# An antibody Fv against ThiS, substitution by substitution

The target is the thiamine biosynthesis protein ThiS from Vibrionaceae: MTTTTAIQIRVNDKPVEIPADDTTLSALLTQLAMPLDATAVALNDEIVARSAWDATVLSAGDRIALFQAIAGG

The starting binder is an antibody Fv with these heavy and light variable domains: VH: EVQLVQSGAEVKKPGESLKISCKGSGYTDTFYNDGWVRQMPGKGLEWMGIINPDFDVIRYSPSFQGQVTISADKSITTAYLQWSSLKASDTAMYYCARKGVGLDGVKFPLWGQGTLVTVSS VL: DIVMTQTPLSSPVTLGQPASISCRSSQSLVSSSGFNRLSWLQQRPGQPPRLLIYEASNRFSGVPDRFSGSGAGTDFTLKISRVEAEDVGVYYCMQLYEIPNTFGGGTKVEIK

The predicted pose of the binder on its target:
Amino acid sequence: MTTTTAIQIRVNDKPVEIPADDTTLSALLTQLAMPLDATAVALNDEIVARSAWDATVLSAGDRIALFQAIAGG
Amino acid sequence: EVQLVQSGAEVKKPGESLKISCKGSGYTDTFYNDGWVRQMPGKGLEWMGIINPDFDVIRYSPSFQGQVTISADKSITTAYLQWSSLKASDTAMYYCARKGVGLDGVKFPLWGQGTLVTVSS
Amino acid sequence: DIVMTQTPLSSPVTLGQPASISCRSSQSLVSSSGFNRLSWLQQRPGQPPRLLIYEASNRFSGVPDRFSGSGAGTDFTLKISRVEAEDVGVYYCMQLYEIPNTFGGGTKVEIK
Repeated sequence: MTTTTAIQIRVNDKPVEIPADDTTLSALLTQLAMPLDATAVALNDEIVARSAWDATVLSAGDRIALFQAIAGG
Repeated sequence: EVQLVQSGAEVKKPGESLKISCKGSGYTDTFYNDGWVRQMPGKGLEWMGIINPDFDVIRYSPSFQGQVTISADKSITTAYLQWSSLKASDTAMYYCARKGVGLDGVKFPLWGQGTLVTVSS
Repeated sequence: DIVMTQTPLSSPVTLGQPASISCRSSQSLVSSSGFNRLSWLQQRPGQPPRLLIYEASNRFSGVPDRFSGSGAGTDFTLKISRVEAEDVGVYYCMQLYEIPNTFGGGTKVEIK
């Protein structure tokens, strides 16, 4: 029996639990259904370029801010 | 057994509008996504699109872009699928599916019972 | 879009005998964290789909252990070790790697 340990992060000030072994920014954004080519991401108040999302590993207590870069409405 | 409740079957004529609903209590205090799936009579499943109500993000499969409107009312945990002008080819069973994010973001555990839409002249 | 190809289209089996269903994706379904974003669904006659297997090999809650999933990357298999009457229905693979999510064409399992 394998129990996945979860970490808690915050996304636009809401708590989200993610599996401790599946913690990349790209995994999070895909699970939120965000349009990757039109989403901007800040991790702990610093912008993270799209090219770094696959390699950016989240830790418990991280704060993620998501913005739509071209959204009007 | 069924955790999502969809609105009842519809019999419509071509050109009429229609809005069907999918309501549930799962994931009420966190992020979730609702997907819509079409199954034409005797055919397989087709993914239509998905909505994340917290970010007002809607993603459509290309063949459904511009053909339907997906929307939601998060305050009552309800998703909607809407046609402005139905065609006979819209006759199908329509399912909703709901998933969470994070631990439940890799699967769709909740499925509605389906809404049969019949469009005939 | 990721194309999902299922074989066979129909799998008539004798009660108590195994069934094996194949699903191939047009590209790898492996996430940046190394997980296969592939689910198996069951649709019994007249019923909505229900989740059987997620992330290629994990049985969902309440699914009997005669169902097992295996494979990785682009090639996946659902196996029913001993088919029972209640297993009649159509089985679909579904990728959750990218949006739009897509389904295989389905495999009908029936008792002969």

The site centers on a helical stretch of the target that includes S26, A27, T30, Q31 and L32. Before it lies a loop carrying the acidic pair D21 and D22, along with T24, and after it comes the nonpolar loop segment A33, M34 and P35. Target strand residues, among them V11, K14, V16, E17 and P19, extend the surface.

Numbering is sequential along each chain and follows no antibody scheme. Each round makes a substitution in the parent sequence, meaning the best design so far. All structures and outcomes are computed rather than measured, with each substitution judged by how a structure prediction model rates the interface.

## Around the end of the target helix

Round 1 makes heavy-chain N33W in CDR-H1, where the asparagine only grazes target Q31, L32 and A33. Predicted binding is reduced, and the starting design remains the parent sequence. The variant cannot be placed reliably on the target, so its contacts are unknown. A plausible inference is that the indole ring needs more room than the end of the helix allows.

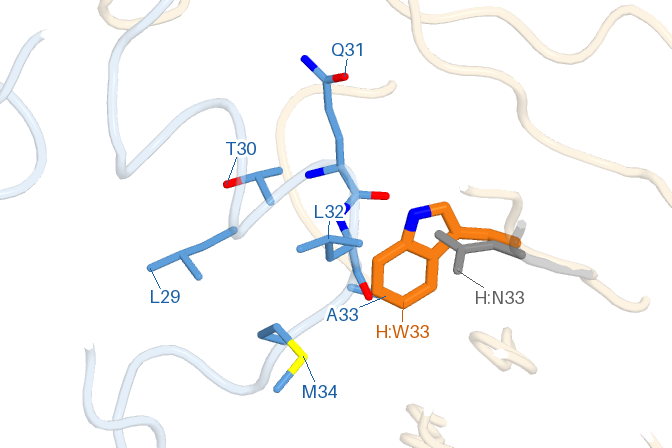
Heavy-chain N33W is laid onto the earlier design's pose near target Q31, L32 and A33, with the old side chain gray, the new one orange and target residues blue. Here and below, any dashes link polar atoms that lie close in one sampled model; the text counts only contacts that most of the models share.

In round 2, light-chain I99A shortens a CDR-L3 side chain that rests against target A33. Computed binding goes down, so isoleucine stays. No dependable pose emerges for the variant. Since the target's alanine offers only a methyl group, the binder probably has to supply the reach for this nonpolar contact.

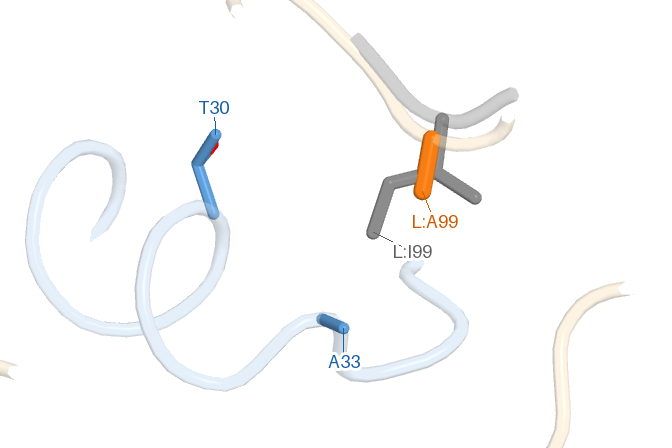
Light-chain I99A is shown with target T30 and A33.

Round 3 brings heavy-chain N52L to CDR-H2, replacing an asparagine that hydrogen bonds to the backbone of target L32. The calculation strongly disfavors it, and it is dropped. The binding geometry becomes uncertain. Leucine is similar in size but has no polar group, and helix ends commonly expose carbonyls, so it may cover a backbone group without giving it a partner.

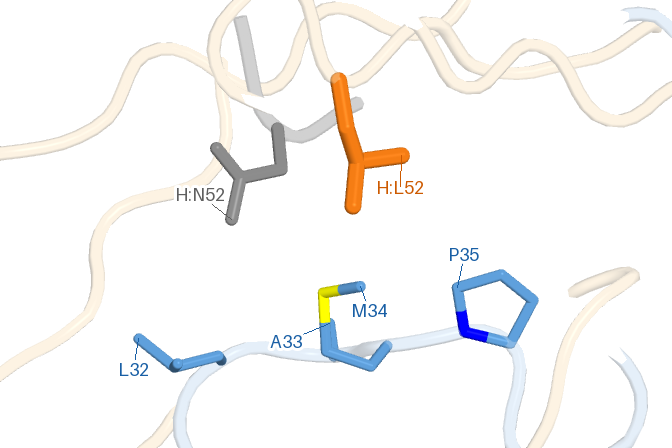
Heavy-chain N52L appears beside target L32, A33, M34 and P35.

Heavy-chain G102I, in round 4, adds a side chain to a CDR-H3 glycine whose backbone hydrogen bonds to target Q31. Predicted binding is reduced and glycine is retained. There is no trustworthy structure to inspect, but a branched side chain could obstruct the close backbone approach or restrict the shape of the loop.

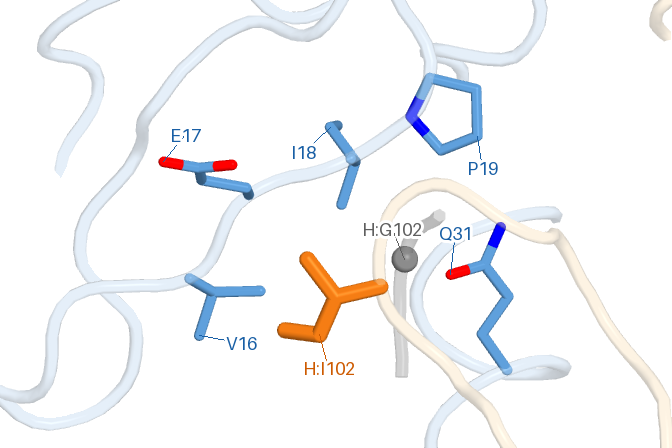
Heavy-chain G102I is drawn among target V16, E17, I18, P19 and Q31.

## The nonpolar loop and its neighbors

Round 5 tests heavy-chain R59L. The arginine, in CDR-H2, forms a hydrogen bond with the backbone of target A33. Computed binding goes down, leaving the parent sequence as it is. The variant's placement is unresolved, though leucine's shorter reach and lack of a donor suggest an explanation. Even a loop with nonpolar side chains has a polar backbone.

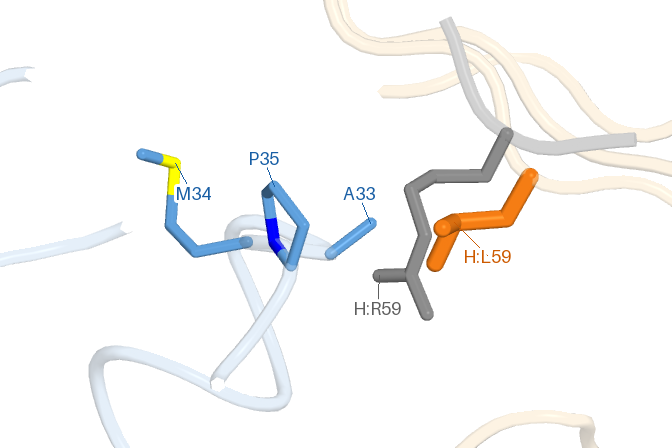
Heavy-chain R59L is shown next to target A33, M34 and P35.

In round 6, heavy-chain F55Y adds a hydroxyl to a CDR-H2 ring that lies against target N12, M34 and L66. Predicted binding falls sharply, and phenylalanine stays. The model settles on no reliable complex. Perhaps the ring tip occupies a tight, largely nonpolar space, where a hydroxyl would clash or lose its water without finding a new partner.

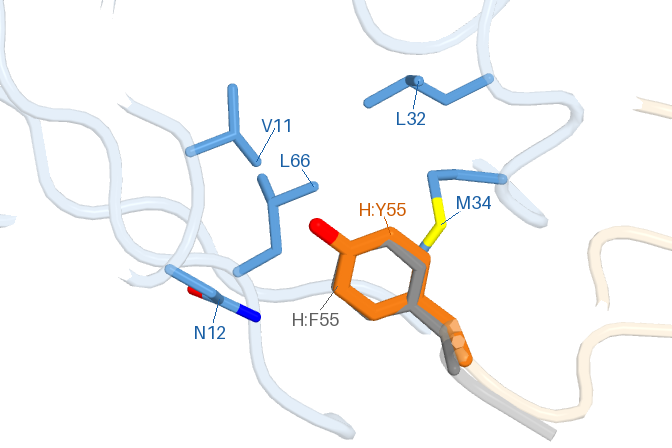
Heavy-chain F55Y appears with target V11, N12, L32, M34 and L66.

Round 7 returns to the arginine that bonds to the target A33 backbone, this time with heavy-chain R59N. The substitution is disfavored by the calculation and set aside. Its pose is too uncertain to read. Asparagine can donate a hydrogen bond, so this result and the leucine one together suggest that polarity alone is insufficient: arginine's length, its charge or both may matter.

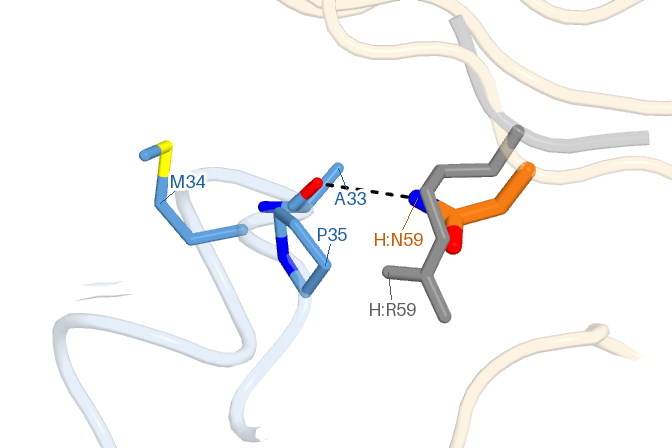
Heavy-chain R59N is drawn beside target A33, M34 and P35.

Round 8 makes heavy-chain N33R, at the asparagine lying lightly against target Q31, L32 and A33. Computed binding goes down, and asparagine is kept. The prediction offers no firm arrangement of the partners. Arginine and tryptophan differ chemically but are both large, which points to limited space at this position.

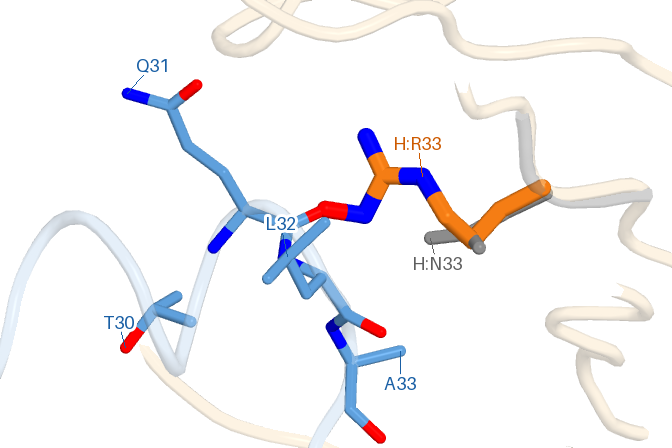
Heavy-chain N33R is shown near target T30, Q31, L32 and A33.

## The face of the helix

Round 9 introduces heavy-chain V106W in CDR-H3, where the valine has no consistent contact with the target. Predicted binding is greatly improved, and this variant becomes the parent sequence. The tryptophan lies across target A27, T30 and Q31 and hydrogen bonds to target D22, while heavy-chain V101 loses its packing against target Q31. The likely advantage is that an indole can do two jobs, covering the helix with its broad ring and offering its NH to the acidic loop.

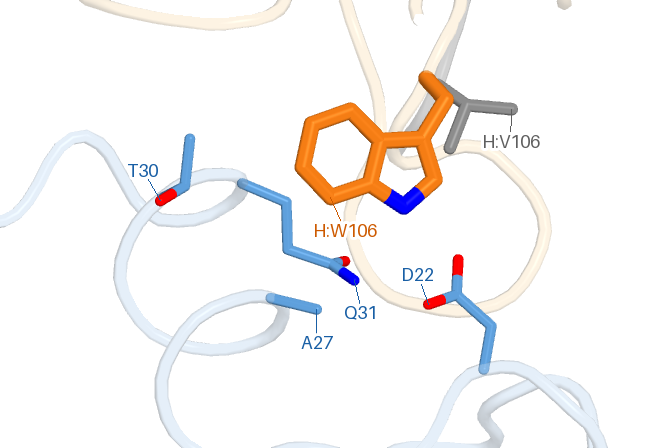
Heavy-chain V106W appears with target D22, A27, T30 and Q31.

In round 10, light-chain L96F enlarges a CDR-L3 residue that just brushes target T30. Predicted binding is essentially unchanged, so leucine remains. The phenylalanine makes equally faint contact, and heavy-chain V101 regains its packing against target Q31. The added ring apparently finds little extra target surface to cover.

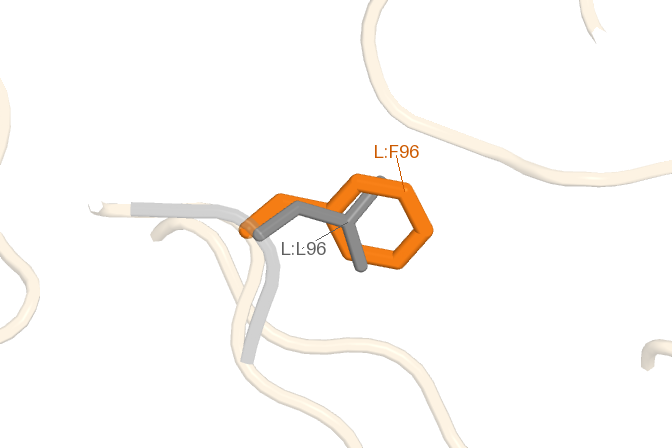
Light-chain L96F is shown with no target residue close enough to draw.

Round 11 tries heavy-chain K99L, removing a CDR-H3 lysine that hydrogen bonds to the backbone of target Q31. Computed binding stays about level, and the parent sequence keeps its lysine. Leucine only skims that glutamine, while heavy-chain V101 picks up packing against it. Either the bond contributes little or the packing compensates. A hydrogen bond seen in a model is not necessarily one the interface depends on.

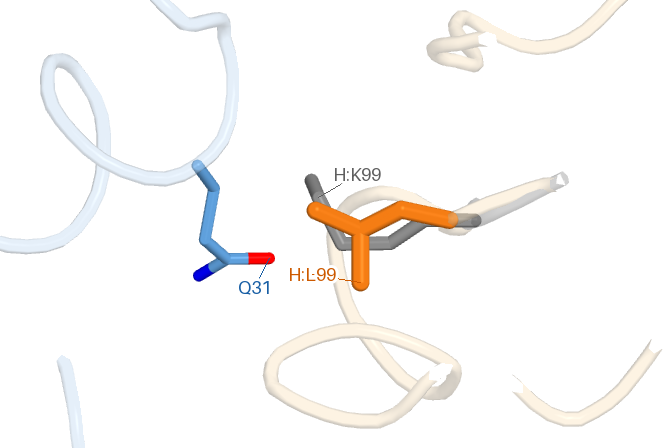
Heavy-chain K99L is drawn next to target Q31.

Heavy-chain W106N, in round 12, replaces the tryptophan that bonds to target D22 and covers target A27, T30 and Q31. The calculation disfavors it, so tryptophan stays. Asparagine retains only the packing against target Q31. Its amide could donate a hydrogen bond, but it seems too short to reach the aspartate and too small to span the helix face.

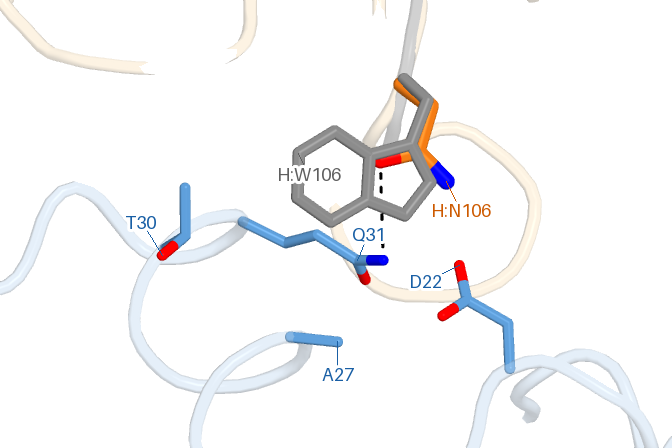
Heavy-chain W106N is shown beside target D22, A27, T30 and Q31.

## The acidic loop, the strand and the rim

Round 13 makes light-chain S33H in CDR-L1, where the serine sits against target D22 and hydrogen bonds to it. Predicted binding is reduced, and serine is retained. Histidine rests against target T24 instead, and the adjacent light-chain S32 loses its hydrogen bonds to target T24 and S26. The larger ring probably displaces a closely fitted polar segment, spreading the cost to its neighbor.

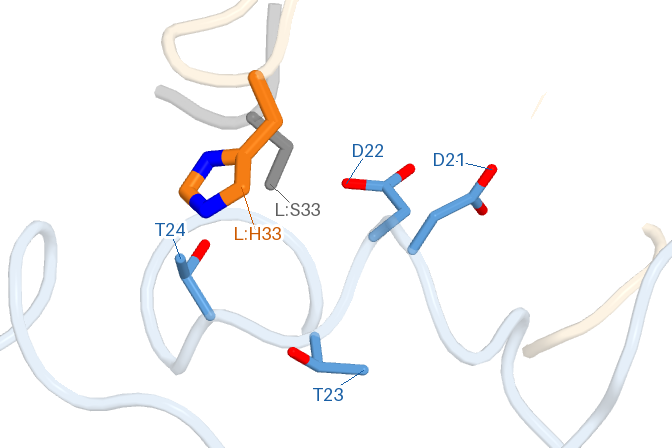
Light-chain S33H appears near target D21, D22, T23 and T24.

In round 14, heavy-chain F31I replaces a CDR-H1 ring that contacts target V11, K14 and V16. Computed binding goes up, and the parent sequence now carries heavy-chain F31I+V106W. Isoleucine keeps only the contact with target K14. Heavy-chain V101 regains packing against target Q31, but heavy-chain F55 loses target M34, and heavy-chain L103 loses both its packing and its backbone hydrogen bond with target E17. These changes, mostly losses, do not explain the gain.

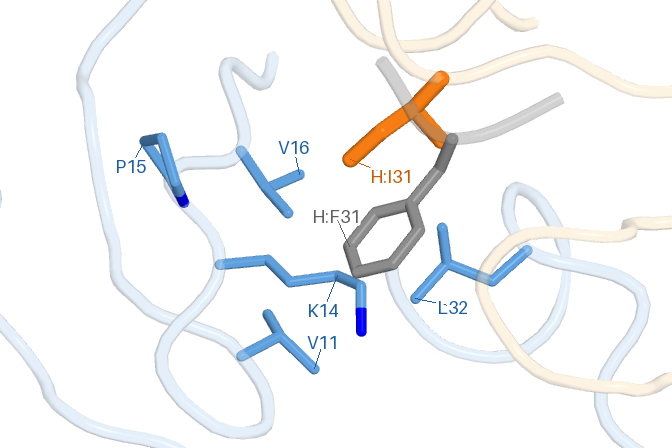
Heavy-chain F31I is drawn with target V11, K14, P15, V16 and L32.

Round 15 tests light-chain Y97L, at a CDR-L3 tyrosine in marginal contact with target T30. The calculation shows no clear preference, and the substitution is not carried forward. Leucine is just as peripheral, although light-chain S32 gains packing against target T24. Like the position before it, this one seems to contribute little directly to the interface.

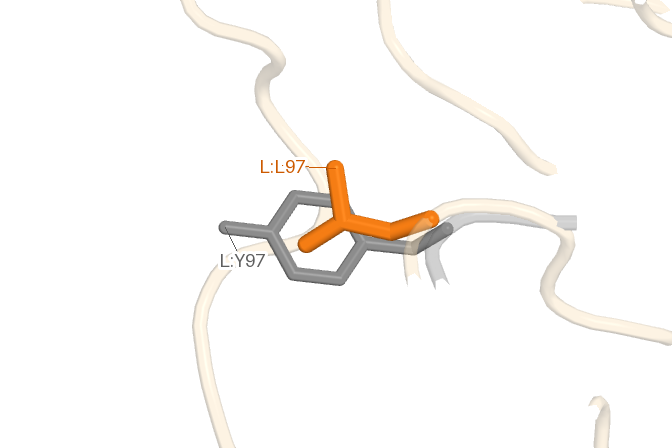
Light-chain Y97L is shown without target residues, as none lies near enough.

Round 16 brings light-chain F35Y to CDR-L1, where the ring leans on target D21 and D22. Computed binding goes down, so phenylalanine stays. Tyrosine preserves that packing and adds a hydrogen bond to target D21, while heavy-chain V101 loses its packing against target Q31. The contacts give no clear explanation, though a bond to a well-hydrated carboxylate may fail to repay the cost of displacing water.

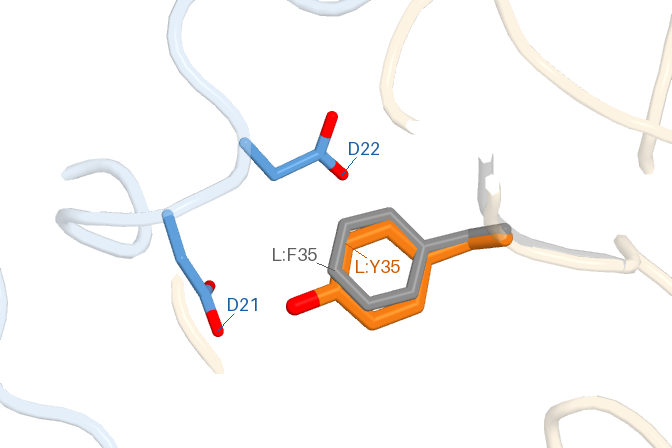
Light-chain F35Y appears beside target D21 and D22.

## Along CDR-H3

Round 17 makes heavy-chain P109A near the end of CDR-H3, at a proline with no persistent target contact. Predicted binding is improved, and the substitution joins the parent sequence. Alanine makes no regular contact either. Elsewhere, light-chain S32 gains packing against target T24, and heavy-chain F55 loses its contact with target L66. The effect is presumably indirect: removing proline's backbone constraint may let the loop or the paired domains settle differently.

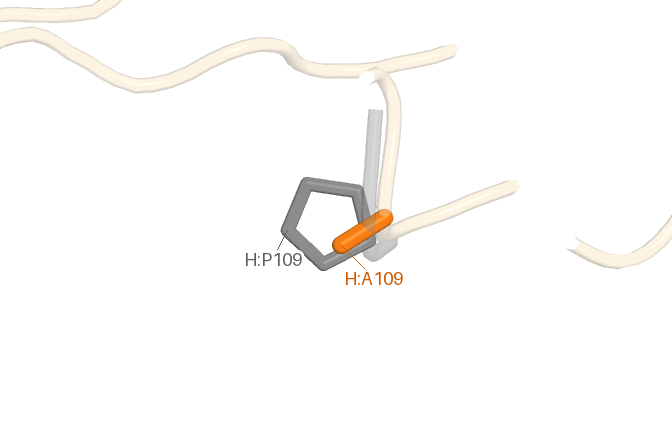
Heavy-chain P109A is shown with no target residue within drawing distance.

In round 18, heavy-chain W106L puts an aliphatic side chain in place of the indole that spans target A27, T30 and Q31 and bonds to target D22. It is disfavored by the calculation, and tryptophan remains. Leucine merely grazes target Q31, and light-chain S32 loses its packing against target T24. Taken with valine and asparagine, this suggests that neither a smaller nonpolar group nor a smaller donor can match the indole.

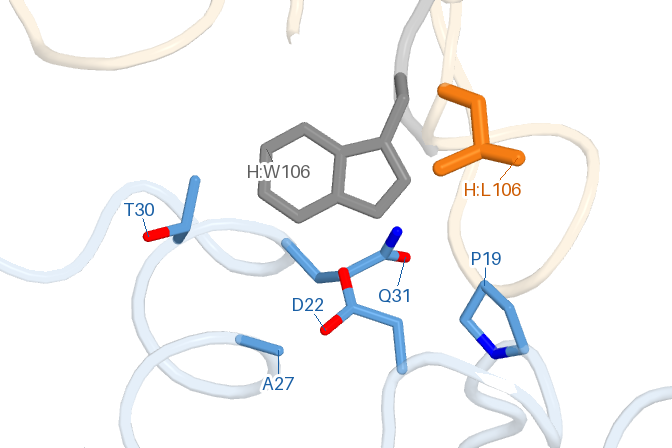
Heavy-chain W106L is drawn among target P19, D22, A27, T30 and Q31.

## The whole interface

The best design overall carries heavy-chain F31I+V106W+P109A with an unaltered light chain, and its predicted binding is far better than that of the start.

Its sequence is: VH: EVQLVQSGAEVKKPGESLKISCKGSGYTDTIYNDGWVRQMPGKGLEWMGIINPDFDVIRYSPSFQGQVTISADKSITTAYLQWSSLKASDTAMYYCARKGVGLDGWKFALWGQGTLVTVSS VL: DIVMTQTPLSSPVTLGQPASISCRSSQSLVSSSGFNRLSWLQQRPGQPPRLLIYEASNRFSGVPDRFSGSGAGTDFTLKISRVEAEDVGVYYCMQLYEIPNTFGGGTKVEIK

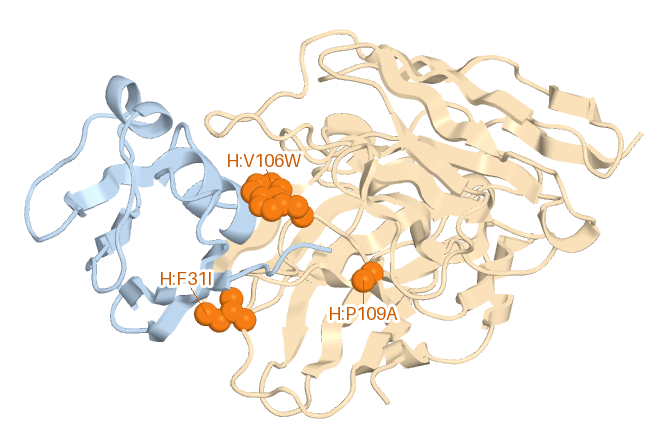
The whole final complex shows the target in pale blue and the binder in pale orange, with the side chains of heavy-chain F31I+V106W+P109A as orange spheres.

Against this target, the predictions favor a binder that covers the helix face and reaches the acidic loop. Tryptophan at heavy-chain 106 does both, contacting target A27, T30, Q31 and D22, and it gives the largest computed gain. Valine, asparagine and leucine all fare less well there.

At the end of the helix, the calculation prefers polar groups sized to meet the target backbone. In the confidently modelled final complex, heavy-chain N33 bonds to the backbone of target Q31, heavy-chain N52 to that of target L32, and heavy-chain R59 to that of target A33 and M34. Glycine is preferred to isoleucine at heavy-chain 102, whose backbone bonds to target E17 and Q31. Nonpolar support comes from light-chain I99 against target A33 and from heavy-chain F55, now against target V11, K14 and L32.

Along the acidic loop, the favored arrangement has a small hydroxyl side chain at light-chain 33 and a plain phenyl ring at light-chain 35. Light-chain S32 bonds to target T24 and S26, and light-chain R37 forms a salt bridge with target D22, though neither is tested by substitution. Isoleucine at heavy-chain 31 and alanine at heavy-chain 109 are also favored, for reasons the contacts leave open. Light-chain 96 and 97 and heavy-chain 99 each tolerate the one alternative tried.

The predictions argue against added bulk at heavy-chain 33 and 102 or light-chain 33, and against shorter side chains at heavy-chain 59 or light-chain 99. Tyrosine is disfavored at light-chain 35, and the steepest computed losses come from replacing the amide of heavy-chain N52 with leucine or adding a hydroxyl to heavy-chain F55.